# Side-chain replacements in an antibody Fv against a nucleotidyltransferase domain

The binder covers a mixed surface on a nucleotidyltransferase domain-containing protein from unclassified Elusimicrobiota: one face of an N-terminal helix, a charged loop leading into a short strand, and the acidic helix that follows. All structures and outcomes described here come from a structural model and, though plausible, are untested by experiment.

Target sequence: MNDSEKLKEQTGIIIKTVLKYYPDVQAVYLFGSHGSADERPDSDIDIAVLFSPPSAGRIGALSMSDLKFELEEALGRKADVVNLRLMNTIFQKEIIEADERIYCADEYRADEFEMLTISKYQRLNEERRGIIDSVLAGGNFYNL

Starting Fv: VH: EVQLVESGGGLVQPGGSLRLSCAASGYIKKKIRIHWVRQAPGKGLEWVGYNEFSSGDTNYNEKFKGRFTISSDKSKNTAYLQMNSLRAEDTAVYYCSRSRNNQPLYYWGQGTLVTVSS VL: DIQMTQSPSSLSASVGDRVTITCRASQAIDFFLAWYQQKPGKAPKLLIYSATQLKTGVPSRFSGSGSGTDFTLTISSLQPEDFATYYCQEMFSSPYTFGQGTKVEIK

A model of the two together, with the target as the first chain:
């Protein structure tokens, strides 16, 4: 089994296990060093799970979940599993920037989440720049 | 919303060349792959290949390698299928479709007809 | 290359019938299989991905089953809008091969 087929098998285990516990999941992302040139066979695997807003609130943190335990056992690796909607905008932007969405139930809804997160991140940056510019020189507010 | 629009189809003589375009609009990510899929009249779907926008990586069905070239222009959000040494059996509707990483073909264009006939 | 064999190539059925279409891969592909519906003059539409997962908005009468090499698309109670051609596709290994299609016709 070549490296590409082995990665597909691990992805398959991840998706199958997430769907076992959360059949209504909207998307699953990998992040961190997985699949990069820096990844080692014993590296932790970092998984972000996207739920609908109501489900995200109901489910809460995944760090001590049965999902995490079963993933670790099935993969033979430590896993960090996070509830993506409950993370801050900067963290969400980093996961989206890594661009490793391995599953989605509906590409439109998953793309919508990503676009909203990017928009929120851009507004955060514009607000911070506007404050800095006002302090230093009284320059123009670039954000309309 | 993601939209895909093919263009460049038409009538061409055997041995001729034609370039198809697939204009993508809406949300574009680094690991988007634009696939080309063709369908001869009354026949099934046949995968031609893909281009990944961010990397420029291409992947071909070996059947078409050498005659067909898949490329993209990121500044125009457009993928291309260059077809050379065309034969009558290349007559088909050519679709472009989008995947994200190794996910299935979720978004499809409406297709463009290529007719190779003397 | 992975060969995908669909059967039957065509079938006739009545509204309300249970329809079963099979797809067999020449090697194990885990669950990396998608099903598409295509109506005449239209582009294909994704119905099922990852062998069993129904795309949002697809009616619940559609279901997918199988893993490894043998896969099934089932329509539990055929409706008038379901008369179409259905394709499976493996997404495991390039080239990403389609089955030859199954045409579902009105009896």
């Amino acid at each position: 089994m070549n490296d590409s087929e082995k990665l597909k098998e691990q992805t398959g285990i991840i998706i199958k296990t997430v769907l076992k516990y959360y059949p209504d999941v909207q998307a699953v992302y990998l992040f961190g060093s997985h699949g990069s040139a820096d990844e080692r066979p014993d590296s932790d695997i970092d998984i972000a799970v996207l739920f609908s807003p109501p489900s995200a609130g109901r489910i809460g943190a995944l760090s001590m979940s049965d999902l995490k335990f079963e993933l670790e056992e099935a993969l033979g690796r430590k896993a960090d599993v996070v509830n993506l909607r409950l993370m801050n905008t900067i963290f969400q932007k980093e996961i989206i920037e890594a661009d490793e969405r391995i599953y989605c139930a509906d590409e439109y809804r998953a793309d919508e989440f990503e676009m909203l997160t990017i928009s929120k991140y851009q507004r955060l940056n514009e607000e911070r720049r506007g404050i800095i510019d006002s302090v230093l020189a009284g320059g123009n507010f670039y954000n309309l | 919303e993601v939209q895909l629009v093919e263009s460049g189809g038409g009538l061409v003589q055997p041995g001729g060349s034609l370039r198809l375009s697939c204009a993508a609009s809406g949300y574009i990510k680094k690991k988007i792959r634009i696939h080309w899929v063709r369908q001869a009249p009354g026949k099934g779907l046949e995968w031609v290949g893909y281009n990944e926008f961010s990397s420029g990586d291409t992947n071909y069905n070996e059947k078409f390698k050498g005659r067909f070239t898949i490329s993209s222009d990121k500044s125009k959000n457009t993928a291309y299928l260059q077809m050379n040494s065309l034969r009558a059996e290349d007559t088909a509707v050519y679709y472009c479709s989008r995947s994200r990483n190794n996910q299935p073909l979720y978004y499809w264009g409406q297709g463009t007809l290529v007719t190779v006939s003397s | 290359d992975i060969q995908m064999t669909q059967s039957p190539s065509s079938l006739s059925a009545s509204v309300g019938d249970r329809v079963t279409i099979t797809c067999r891969a020449s090697q194990a592909i885990d669950f990396f299989l998608a099903w598409y519906q295509q109506k005449p003059g239209k582009a294909p539409k994704l119905l099922i991905y990852s062998a069993t997962q129904l795309k949002t908005g697809v009616p619940s009468r559609f279901s997918g089953s199988g893993s490894g090499t043998d896969f099934t698309l089932t329509i539990s109670s055929l409706q008038p809008e379901d008369f179409a051609t259905y394709y499976c596709q493996e997404m495991f290994s390039s080239p990403y091969t389609f089955g030859q299609g199954t045409k579902v016709e009105i009896k």

Binder residues carry the prefix H: (heavy chain) or L: (light chain), and target residues have none. Numbering is sequential along each chain. Each mutant is compared with the parent sequence, meaning the best design up to that point.

## 1. H:Y27V

H:Y27V, in CDR-H1, is predicted to be strongly deleterious. The tyrosine lies against D111, E114, M115 and I118 and hydrogen-bonds to E114, whereas the mutant cannot be placed reliably on the target. Valine probably lacks the reach to cover this helix, and it has no hydroxyl.

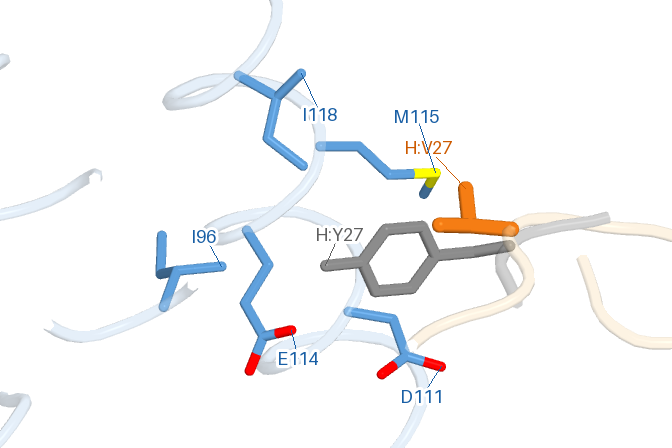
H:Y27V laid onto the parent pose near D111, E114, M115 and I118, with the old side chain gray, the new one orange and target residues blue. Here and below, any dashes link polar atoms that lie close in one sampled model; the discussion ignores those that don't recur across predictions.

## 2. L:F31I

The CDR-L1 replacement L:F31I is far superior by the score and enters the parent sequence. Isoleucine keeps the contacts with I15 and K16 but gives up G12. Nearby, L:F32 gains T11, L:F92 gains E9 and L:S93 hydrogen-bonds to E5, suggesting that the smaller side chain lets the light chain settle against the helix.

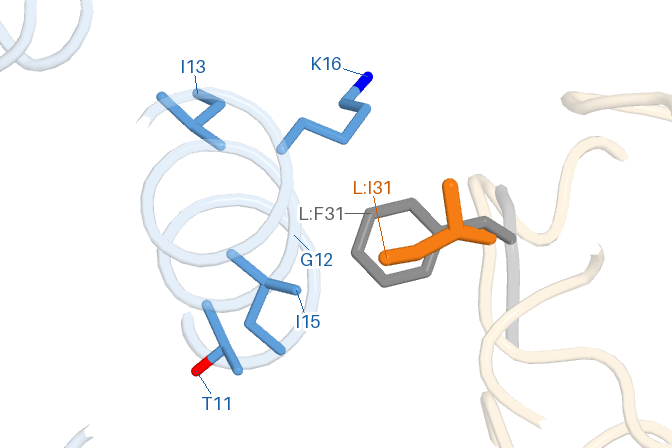
L:F31I beside G12, I15 and K16.

## 3. H:Y106R

H:Y106R, in CDR-H3, is predicted to be neutral and is not retained. Arginine still rests against E107, adding a salt bridge to it and a hydrogen bond to the C104 backbone. H:Y107 also gains a hydrogen bond to E107, but L:T56 loses one to D106, which may offset the gains.

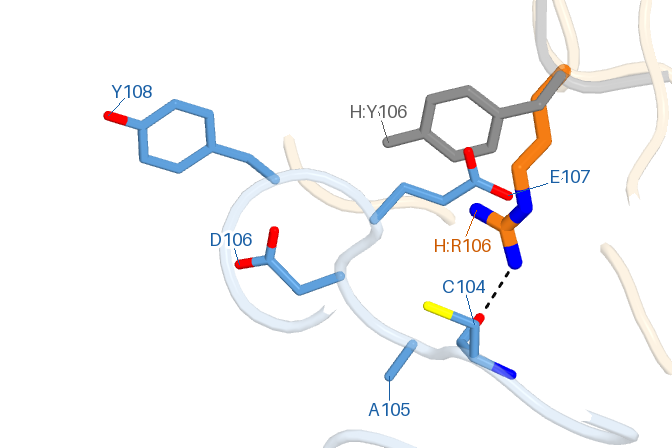
H:Y106R beside C104, D106 and E107.

## 4. H:R100Y, H:Q103W, L:D30H

Combining H:R100Y and H:Q103W in CDR-H3 with L:D30H in CDR-L1 gives a mutant inferior by the score. H:Y100 hydrogen-bonds to the D99–R101 loop but forfeits the arginine's salt bridges to D99, D111 and E114. H:W103 loses Y103, and L:H30 trades a salt bridge with K16 for contact with E9. Lost charge pairing is a plausible cause, though no replacement is isolated.

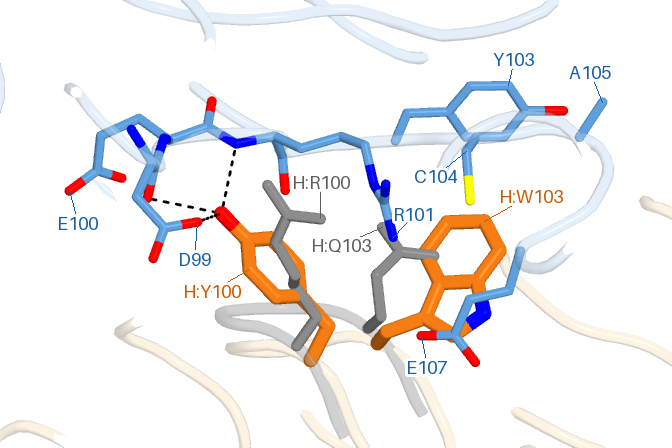
H:R100Y and H:Q103W near D99, E100, R101 and Y103.

## 5. H:K29A, H:Y106R

Pairing H:K29A in CDR-H1 with H:Y106R is predicted to be beneficial, and both are carried forward. Alanine gives up the lysine's hydrogen bond to the I96 backbone and only grazes D99, while H:R106 again engages C104 and E107. Since H:Y106R alone is neutral, the gain appears to require H:K29A, by itself or with the arginine. The contacts do not reveal why.

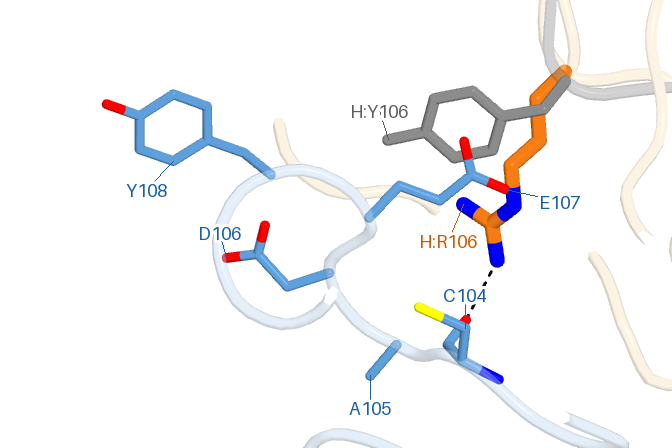
H:Y106R with the target segment from C104 to Y108.

## 6. L:F32N

By the score, the CDR-L1 mutant L:F32N is inferior to the parent sequence. Phenylalanine spreads across K8, T11, G12 and I15, whereas asparagine just brushes K8. Because G12 has no side chain, it probably leaves a shallow hollow that a flat ring fills better than a small amide.

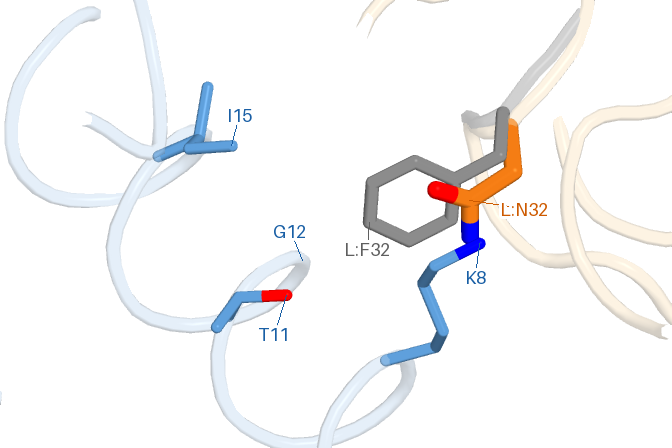
L:F32N facing K8, T11, G12 and I15.

## 7. H:Y27E, H:K30S, H:R100I

Together, H:Y27E, H:K30S and H:R100I are predicted to be highly deleterious. H:E27 retains only M115, and H:I100 touches R101 without the former salt bridges. H:S30 hydrogen-bonds to D99 in place of the lysine's backbone bond and packing. Each replacement makes the binder more negative, which probably suits this acidic patch poorly.

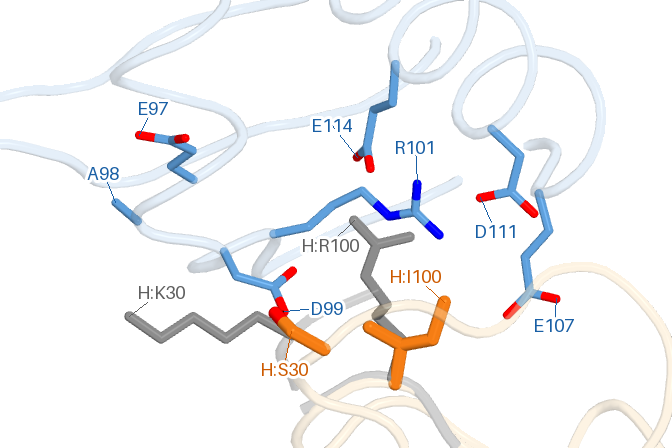
H:R100I and H:K30S near D99, R101, D111 and E114.

## 8. H:G26R, L:I31T, L:T56D

The mutant carrying H:G26R, L:I31T and L:T56D is far inferior by the score. It has no dependable docked arrangement, so only the old contacts offer clues. Threonine reduces the hydrophobic surface available to I15 and K16. L:T56, in CDR-L2, skims A105, and an aspartate there might repel D106. H:G26 makes no lasting contact but may shape CDR-H1.

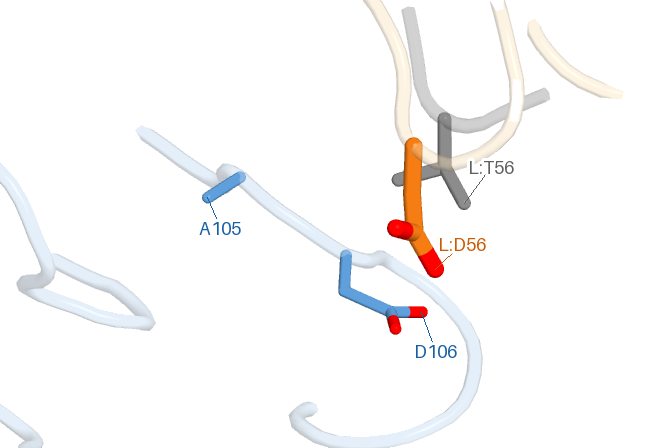
L:T56D beside A105 and D106.

## 9. H:A29M, H:K31G, L:I31L

A strongly deleterious effect is predicted for H:A29M with H:K31G and L:I31L. The position of this mutant on the target is uncertain. Glycine removes the side chain that pairs with E100 and lies against D99. Methionine adds bulk near D99, and leucine alters the shape presented to I15 and K16. Any of these could contribute.

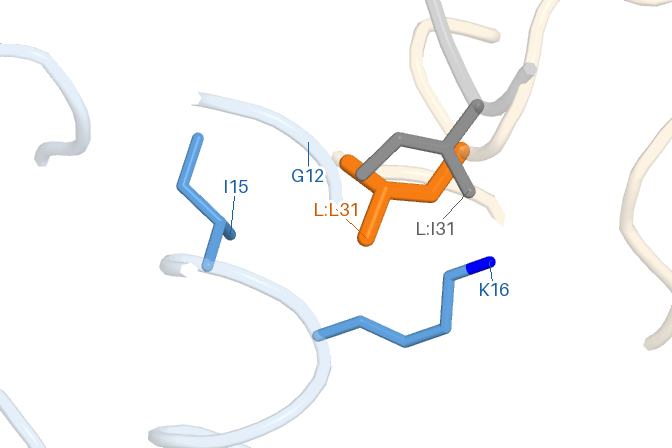
L:I31L beside G12, I15 and K16.

## 10. H:K31L, H:R106I, L:Q53V

H:K31L, H:R106I and the CDR-L2 replacement L:Q53V are jointly much inferior by the score. H:L31 keeps the backbone hydrogen bond to D99 but loses the E100 salt bridge. H:I106 touches E107 without pairing with it or bonding to C104. L:V53 leaves L19 and meets Y103 with no hydrogen bond. Nonpolar contact seems a poor substitute for these polar interactions.

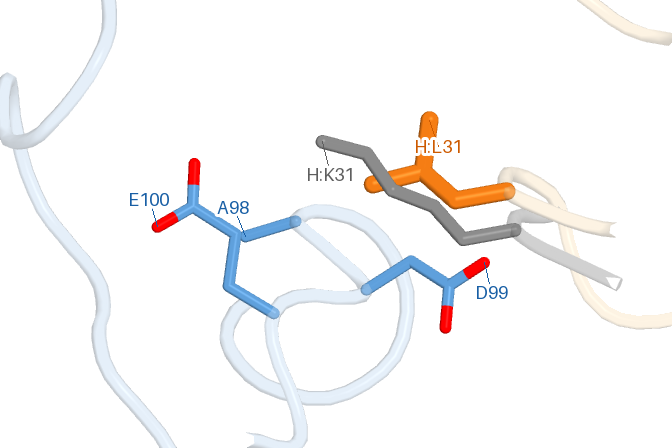
H:K31L beside A98, D99 and E100.

## 11. H:Y27M, H:K30Q, H:K31N

Changing CDR-H1 through H:Y27M, H:K30Q and H:K31N is predicted to be severely deleterious. Methionine only skims Y108 and D111, losing the hydrogen bond to E114, and glutamine scarcely reaches D99. Asparagine hydrogen-bonds to D99 but forms no salt bridge with E100. The missing ring and the missing positive charges may both matter.

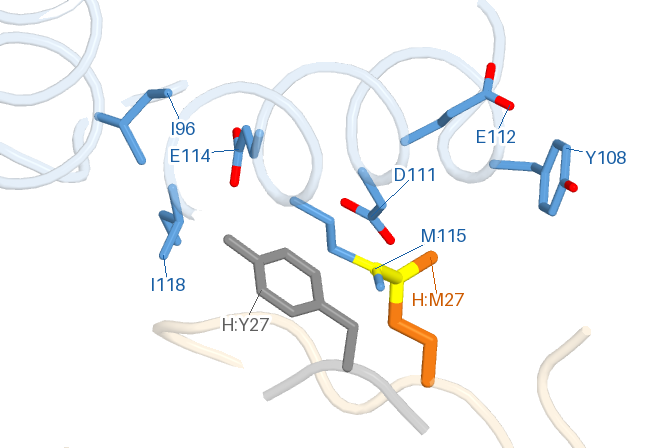
H:Y27M near Y108, D111, E114 and M115.

## 12. L:F32P

L:F32P is far inferior by the score, and the model finds no convincing complex for it. Proline removes the ring covering K8, T11, G12 and I15, as asparagine does. It also restricts the backbone, which may distort CDR-L1 and account for the larger penalty.

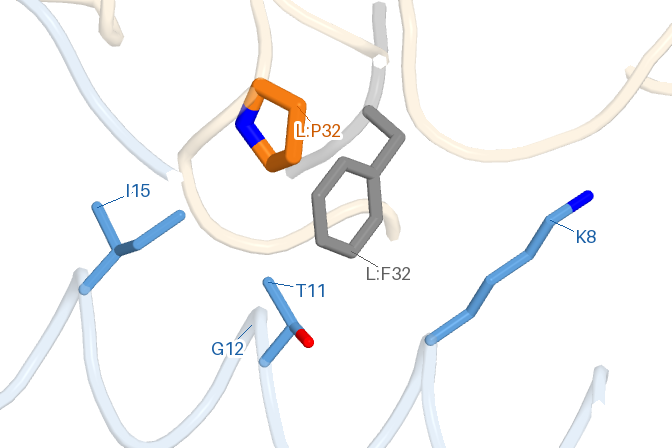
L:F32P with K8, T11, G12 and I15.

## 13. H:K30Y, L:D30S, L:Y49K

The combination of H:K30Y, L:D30S and the framework replacement L:Y49K is predicted to be strongly deleterious. H:Y30 loses the backbone hydrogen bond to D99, and L:S30 loses the K16 salt bridge. L:K49 bonds to the C104 backbone but abandons the tyrosine's contacts with Y103 and A105. H:Q103 also loses its packing against I102 and Y103, so poorer coverage of the strand may contribute.

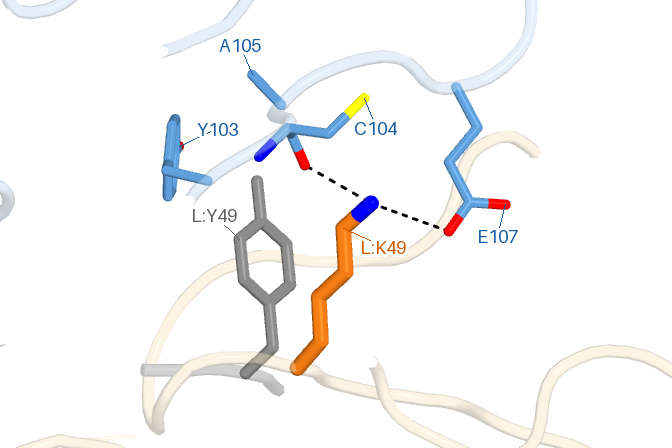
L:Y49K near Y103, C104 and A105.

## 14. H:S54L

For H:S54L, in CDR-H2, the predicted effect is neutral, and the parent sequence stands. Neither serine nor leucine makes lasting contact with the target, which probably explains the tolerance. L:F32 loses its contact with I15 at no evident cost.

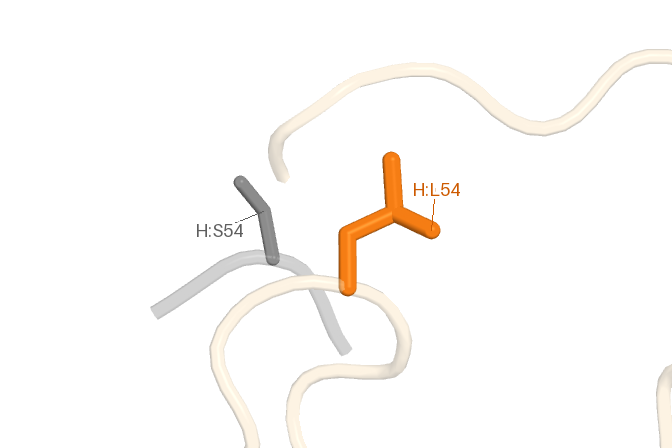
H:S54L, with no target residue near enough to draw.

## 15. L:F32N, L:Y49W

With L:F32N and L:Y49W, the mutant is far inferior by the score. Asparagine again only brushes K8. Tryptophan covers Y103, C104 and A105 but lacks the tyrosine's hydrogen bond to Y103, and new bonds from L:F92 and L:Y96 to K8 do not compensate. The penalty exceeds that of L:F32N alone, suggesting that tryptophan adds a cost in this background.

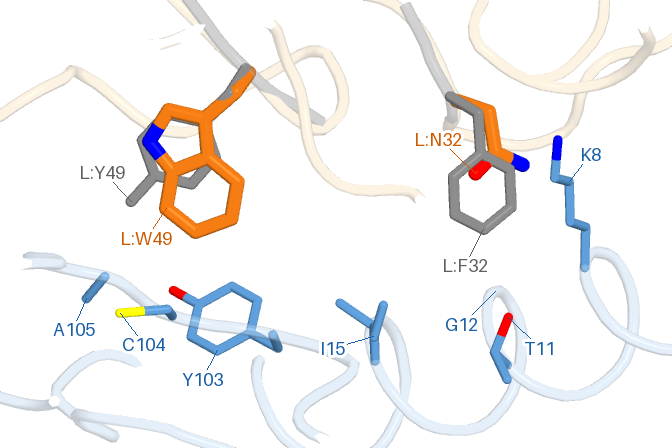
L:Y49W and L:F32N with K8, G12, Y103 and A105.

## 16. H:N102A, L:D30S, L:K55Q

H:N102A, L:D30S and L:K55Q are together predicted to be beneficial, and all are retained. In CDR-H3, alanine reduces the asparagine's contact with K8 to a light touch. Serine gives up the K16 salt bridge and skims E9 and G12, while its neighbour L:I31 gains G12. Neither L:K55 nor L:Q55, in CDR-L2, steadily contacts the target. Smaller side chains may ease the fit against the helix, but the individual effects are unresolved.

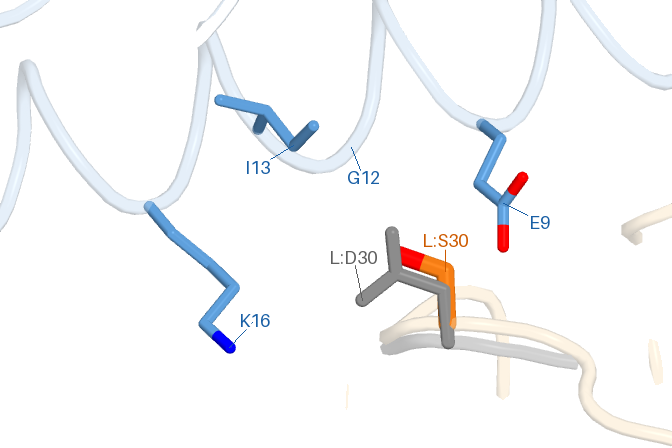
L:D30S near E9, G12 and K16.

## Final design and preferences of the target

The best design is mutant 16, which carries H:K29A, H:N102A, H:Y106R, L:D30S, L:F31I and L:K55Q. It is far superior to the starting Fv by the score, and its interface is predicted with confidence.

Final Fv: VH: EVQLVESGGGLVQPGGSLRLSCAASGYIAKKIRIHWVRQAPGKGLEWVGYNEFSSGDTNYNEKFKGRFTISSDKSKNTAYLQMNSLRAEDTAVYYCSRSRNAQPLRYWGQGTLVTVSS VL: DIQMTQSPSSLSASVGDRVTITCRASQAISIFLAWYQQKPGKAPKLLIYSATQLQTGVPSRFSGSGSGTDFTLTISSLQPEDFATYYCQEMFSSPYTFGQGTKVEIK

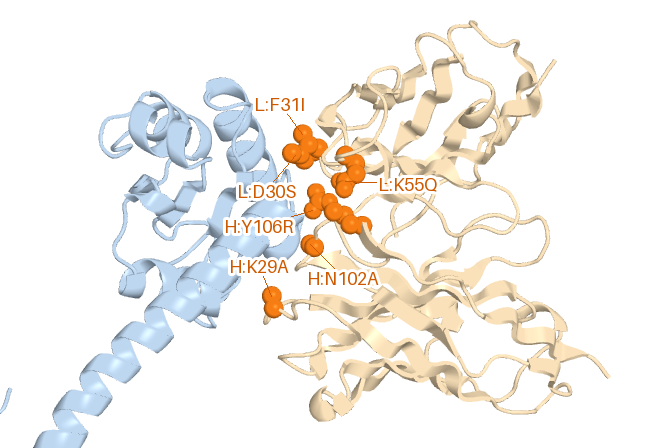
The final complex, with the target pale blue, the binder pale orange and side chains that differ from the start as orange spheres.

On the N-terminal helix, the predictions favor well-fitted hydrophobic side chains: isoleucine over phenylalanine at L:31, and a phenylalanine ring at L:32 across K8, T11, G12 and I15. On the acidic helix they favor tyrosine at H:27, lying against M115 and hydrogen-bonding to E114. Single replacements support the importance of each of these positions.

Around the acidic residues, the predictions favor positive charge, with H:K30 and H:K31 at D99 and E100, and H:R100 bridging D99, D111 and E114. Along the strand they favor side chains that both pack and hydrogen-bond, namely L:Y49, L:Q53 and H:Q103. These preferences rest on combined replacements and are less certain.

Charge is not favored everywhere: H:R106 pairs with E107 yet is neutral alone, and the best design has small, uncharged residues at H:29, H:102 and L:30. The predictions chiefly argue against removing the rings at H:27 and L:32, substituting the tyrosine at L:49, and stripping the basic side chains at H:30, H:31 and H:100.